Researcher: The target is the GpW protein from Hyphomicrobiales: MAWTQADIDALKRAIKTGARRVEYGSGETKRVVDYRSLAEMKEILADMEDEVAGPLAPQRTAITQFSRD

The starting antibody Fv, numbered sequentially along each chain, is: VH: QVQLVQSGAEVKKPGASVKVSCKASGYTFTSYLIHWVRQAPGQGLEWMGTIEIKYGILNYAQKFQGRVSMTRDTSTSTVYMELSSLRYEDTAVYYCARILYDPDDDDSLLVDHAFDYWGQGTLVTVSS VL: QSVLTQPASVSGSPGQSITISCTGTSSDDDDGYGVSWYQQHPGKAPKLMIYEYSKRASGVSSRFSGSKSGNTASLTISGLQAEDEADYYCFSSQFGGDFVFGGGTKLTVL

Modeller: All structures, and all verdicts on whether a mutation helps, harms or preserves binding, are computed rather than measured.

Researcher: What does heavy-chain L110I, in CDR-H3, do?

Modeller: Predicted binding is essentially unchanged, so the parent stays. Isoleucine rests against target Leu38 as leucine does, suggesting that either hydrophobic shape serves.

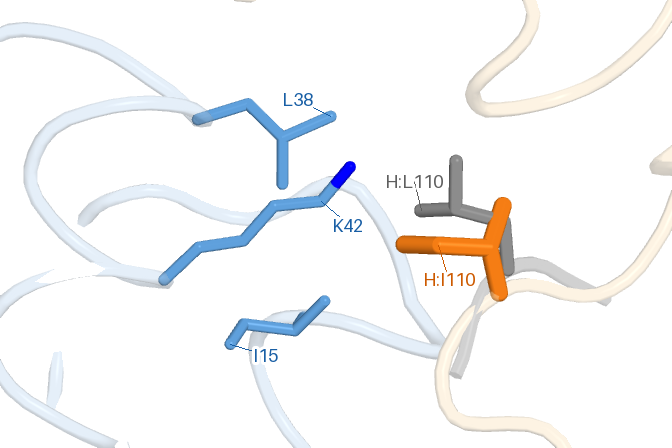
Heavy-chain L110I, with the old side chain gray, the new one orange, and target Ile15, Leu38 and Lys42 blue. These views use one predicted model apiece and draw its polar contacts as dashes; the text goes by what most predictions agree on, which may be fewer bonds.

Researcher: And heavy-chain L58V/D106E, in CDR-H2 and CDR-H3?

Modeller: The calculation has no real preference, and the parent is kept. Position 58 gives up only a glancing contact with target Ala19. Position 106 still hydrogen-bonds to target Lys16 through its backbone, which either acidic residue can supply.

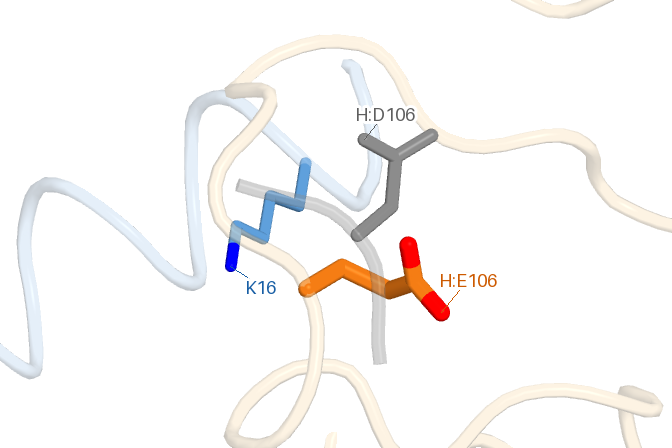
Heavy-chain D106E beside target Lys16.

Researcher: What about light-chain D29G/D98G, in CDR-L1 and CDR-L3?

Modeller: This mutant is a better predicted binder and becomes the parent. Neither aspartate has a stable target contact. Light-chain Gly98 now forms a backbone-to-backbone hydrogen bond with target Gly18, and heavy-chain Asn59 gains a bond to the backbone of target Thr17. Glycine may allow a closer approach, but neither mutation can be credited alone.

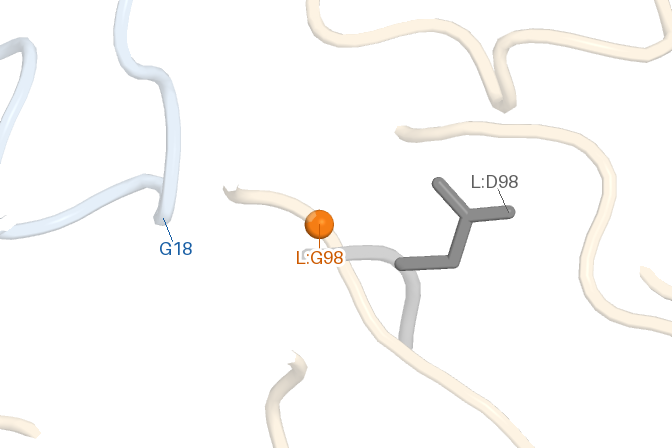
Light-chain D98G beside target Gly18.

Researcher: How does light-chain F99L, in CDR-L3, fare?

Modeller: It is strongly disfavored by the calculation and dropped. The phenylalanine lies against target Thr17 and Gly18, whereas the mutant cannot be placed reliably. The flat ring may fit this exposed stretch of backbone particularly closely.

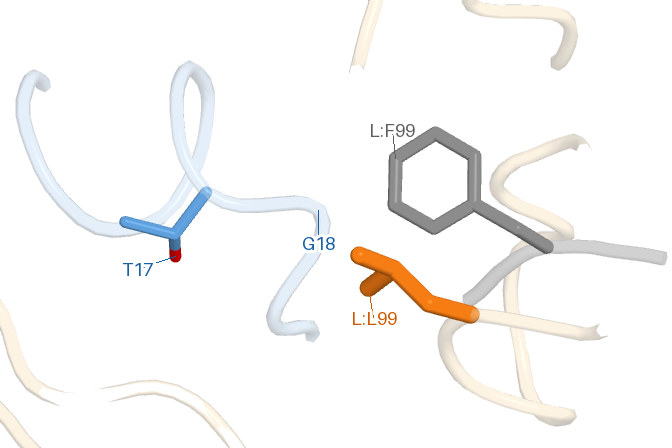
Light-chain F99L with target Thr17 and Gly18.

Researcher: What happens with heavy-chain Y55I/I57Y, in CDR-H2?

Modeller: It is predicted to bind more weakly, so the parent stands. Position 55 still touches target Arg13, and position 57 extends its reach from target Thr17 to Arg13 and Ala14. Contacts change elsewhere too, including loss of the backbone hydrogen bond from heavy-chain Pro103 to target Lys16. Relocating the ring may disturb its neighbors, though the two mutations cannot be separated.

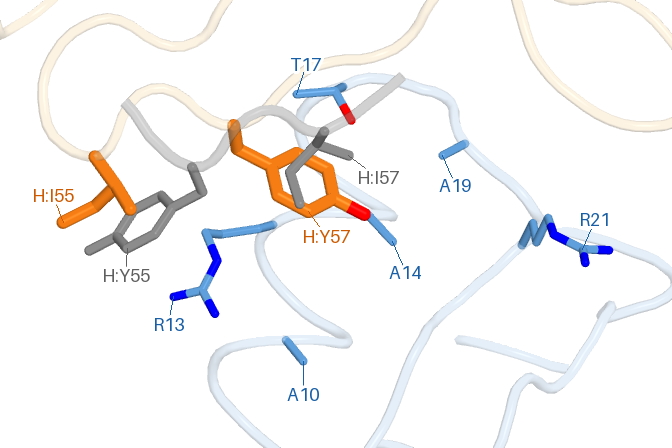
Heavy-chain Y55I/I57Y near target Arg13, Ala14 and Thr17.

Researcher: And light-chain Y33R, in CDR-L1?

Modeller: This is a poorer predicted binder and is not kept. Arginine preserves the hydrogen bond to the backbone of target Ile15 but loses tyrosine's packing against target Gly18. The ring's surface therefore seems to matter.

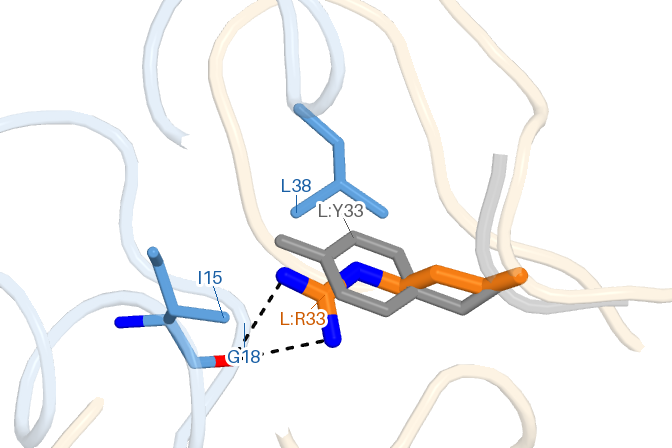
Light-chain Y33R with target Ile15, Gly18 and Leu38, the old binder overlaid on the new pose.

Researcher: What does heavy-chain L109E, in CDR-H3, do?

Modeller: The calculation disfavors it, so leucine stays. In the parent it nestles against target Lys12 and Leu45, while the mutant has no trustworthy pose. A carboxylate is probably ill suited to the hydrocarbon surface there, despite the nearby lysine.

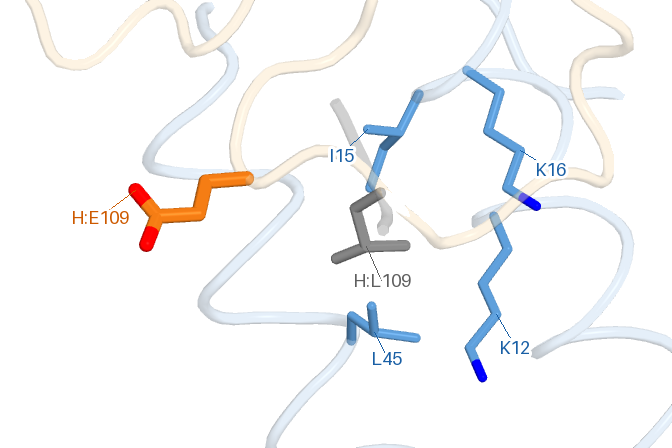
Heavy-chain L109E overlaid on the parent's pose, with target Lys12, Ile15, Lys16 and Leu45.

Researcher: How about heavy-chain N59Y, in CDR-H2?

Modeller: Predicted binding is far weaker, and the mutant is discarded. Asparagine hydrogen-bonds to the backbone of target Thr17 and Gly18 and touches Ala19. With tyrosine, the binding mode is uncertain. A bulky ring presumably cannot reproduce the small amide's bonds.

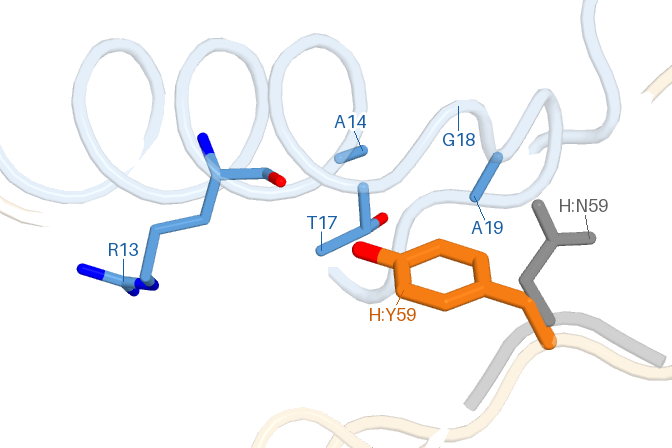
Heavy-chain N59Y overlaid on the parent's pose, near target Thr17, Gly18 and Ala19.

Researcher: And light-chain F99Y?

Modeller: It is a much poorer predicted binder, so phenylalanine remains. The parent's ring covers target Thr17 and Gly18, but no dependable arrangement emerges for tyrosine. Taken with the leucine result, this suggests a site that needs a ring yet cannot accommodate an added hydroxyl.

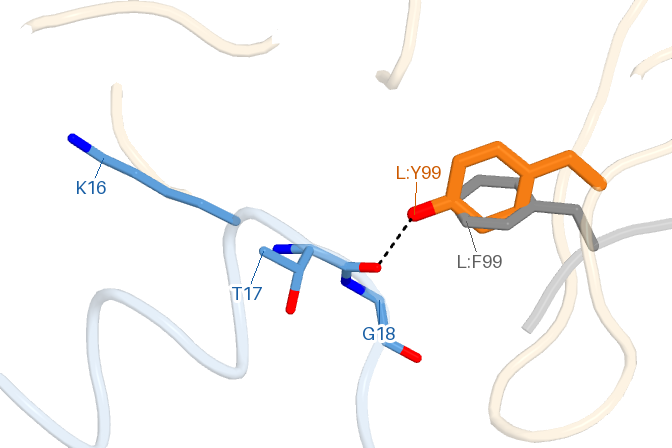
Light-chain F99Y with target Lys16, Thr17 and Gly18.

Researcher: What comes of heavy-chain P103L, in CDR-H3?

Modeller: It is predicted to bind far more tightly and becomes the parent. Leucine keeps the backbone hydrogen bond to target Lys16 and adds packing against target Arg13. That arginine also gains a salt bridge and packing with heavy-chain Glu52, plus a hydrogen bond to the backbone of heavy-chain Thr30. Leucine may hold the arginine in place for these partners, outweighing the loss of light-chain Gly98's bond to target Gly18.

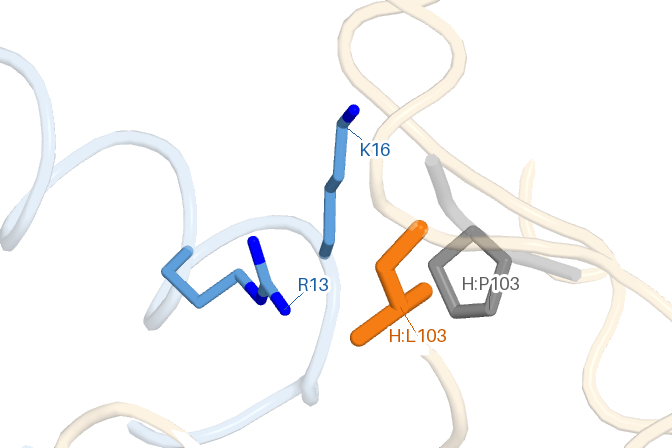
Heavy-chain P103L with target Arg13 and Lys16.

Researcher: What about heavy-chain L109I with light-chain D28R, in CDR-L1?

Modeller: The pair is heavily disfavored by the calculation and set aside. Heavy-chain Ile109 keeps contact with target Ile15 and Lys42 but misses Leu45. Light-chain position 28 leaves target Leu38, and light-chain Asp30 loses its salt bridge to target Lys42. Altered branching, added positive charge near that lysine, or both could be responsible.

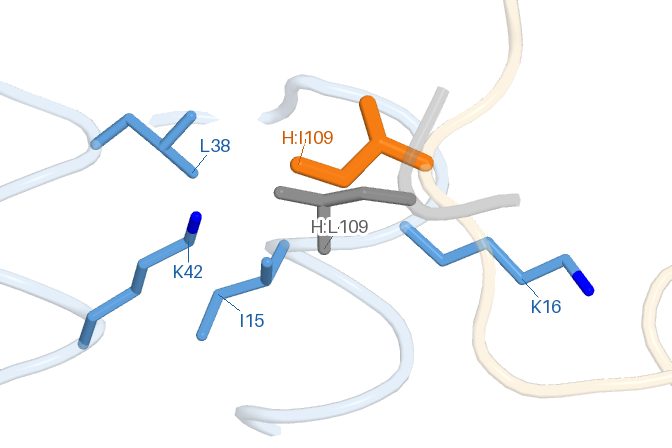
Heavy-chain L109I near target Ile15, Leu38 and Lys42, the old binder overlaid on the new pose.

Researcher: And heavy-chain T50Y/I57H, in CDR-H2?

Modeller: This mutant is predicted to bind much more weakly, so the parent holds. Tyrosine packs against target Thr17, which threonine only grazes, and bonds to its backbone. Histidine, however, gives up isoleucine's packing across target Arg13, Ala14 and Thr17, and the antibody shifts. Crowding or lost hydrophobic cover may be the cause.

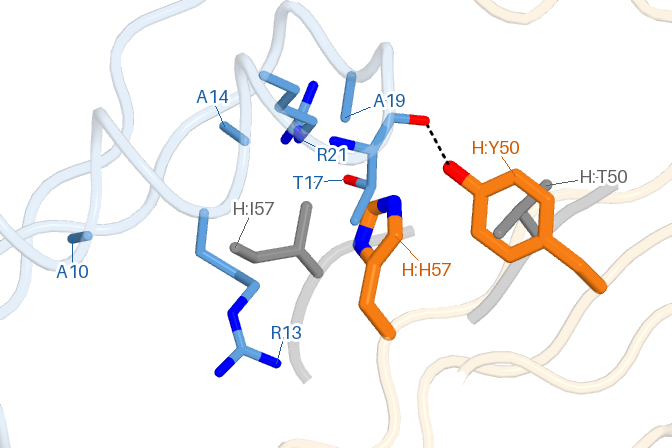
Heavy-chain T50Y/I57H near target Arg13, Ala14, Thr17 and Ala19.

Researcher: How does heavy-chain V111I, in CDR-H3, compare?

Modeller: It comes out about level in the calculation and is not adopted. Both residues lean on target Lys16, and the extra carbon appears to add little.

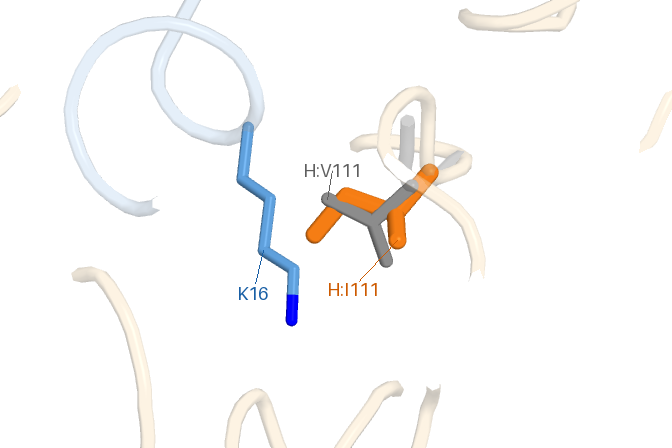
Heavy-chain V111I beside target Lys16.

Researcher: What about heavy-chain E52Y, in CDR-H2, with light-chain F99V?

Modeller: That is a far poorer predicted binder, and the parent is retained. Tyrosine still touches target Arg13 and Thr17 but cannot form glutamate's salt bridge. Valine loses phenylalanine's contact with target Gly18, and the antibody settles differently. Since other replacements of light-chain Phe99 are costly alone, the salt bridge's share is unclear.

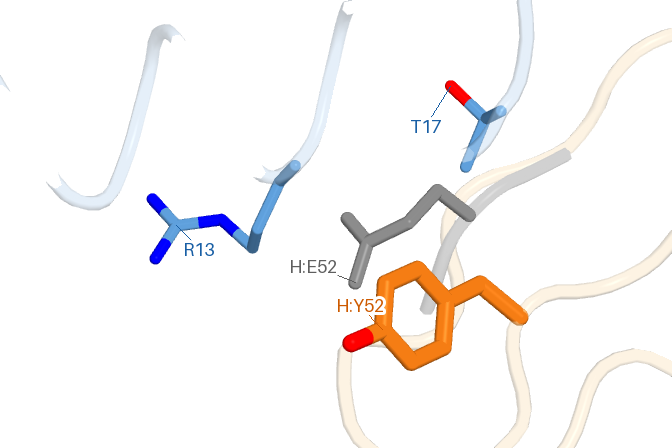
Heavy-chain E52Y with target Arg13 and Thr17.

Researcher: And heavy-chain V111A?

Modeller: Predicted binding hardly moves, and valine stays. Alanine loses the contact with target Lys16, while heavy-chain Lys54 and Tyr55 gain a salt bridge and a hydrogen bond, respectively, to target Asp9. Valine's packing seems dispensable, or is offset.

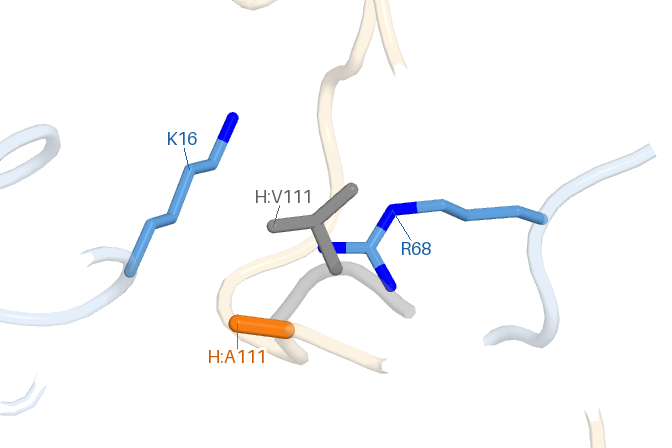
Heavy-chain V111A with target Lys16 and Arg68, the old binder overlaid on the new pose.

Researcher: What does heavy-chain Y101G, in CDR-H3, do?

Modeller: It is favored by the calculation and becomes the parent. Neither residue makes a lasting target contact. Heavy-chain Lys54 and Tyr55 engage target Asp9, but they also do so in the neutral V111A mutant, and some packing on target Thr17 and Leu38 disappears. The contacts do not explain the gain.

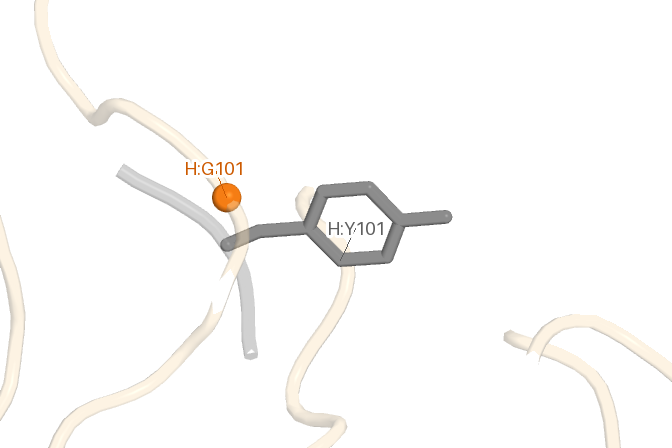
Heavy-chain Y101G, with no target residue near enough to draw.

Researcher: Which design is best overall?

Modeller: The one carrying heavy-chain Y101G/P103L and light-chain D29G/D98G. It has a confidently modelled interface and is a far better predicted binder than the start: VH: QVQLVQSGAEVKKPGASVKVSCKASGYTFTSYLIHWVRQAPGQGLEWMGTIEIKYGILNYAQKFQGRVSMTRDTSTSTVYMELSSLRYEDTAVYYCARILGDLDDDDSLLVDHAFDYWGQGTLVTVSS VL: QSVLTQPASVSGSPGQSITISCTGTSSDGDDGYGVSWYQQHPGKAPKLMIYEYSKRASGVSSRFSGSKSGNTASLTISGLQAEDEADYYCFSSQFGGGFVFGGGTKLTVL

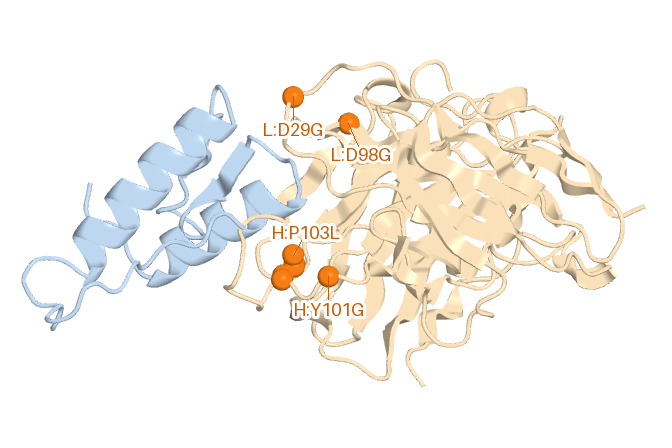
The final complex, with the target pale blue, the binder pale orange and side chains that differ from the start as orange spheres.

Researcher: So what does this target want from a binder?

Modeller: The predictions favor surrounding the target's helical Arg13 with hydrophobic and acidic side chains: heavy-chain Leu103, the clearest single gain, alongside Ile57, Glu52 and Asp104. Where that helix turns into a loop, around target Thr17 and Gly18, they favor the small amide of heavy-chain Asn59 and the rings of light-chain Tyr33 and Phe99. Heavy-chain Leu109 suits the hydrophobic patch around target Ile15 and Leu45.

Heavy-chain positions 110 and 111 tolerate modest aliphatic changes, and glycine is preferred at heavy-chain 101 and, as a pair, at light-chain 29 and 98. The predictions argue against a carboxylate at heavy-chain 109, a bulky ring at heavy-chain 59, arginine at light-chain 33, and even conservative replacement of light-chain Phe99.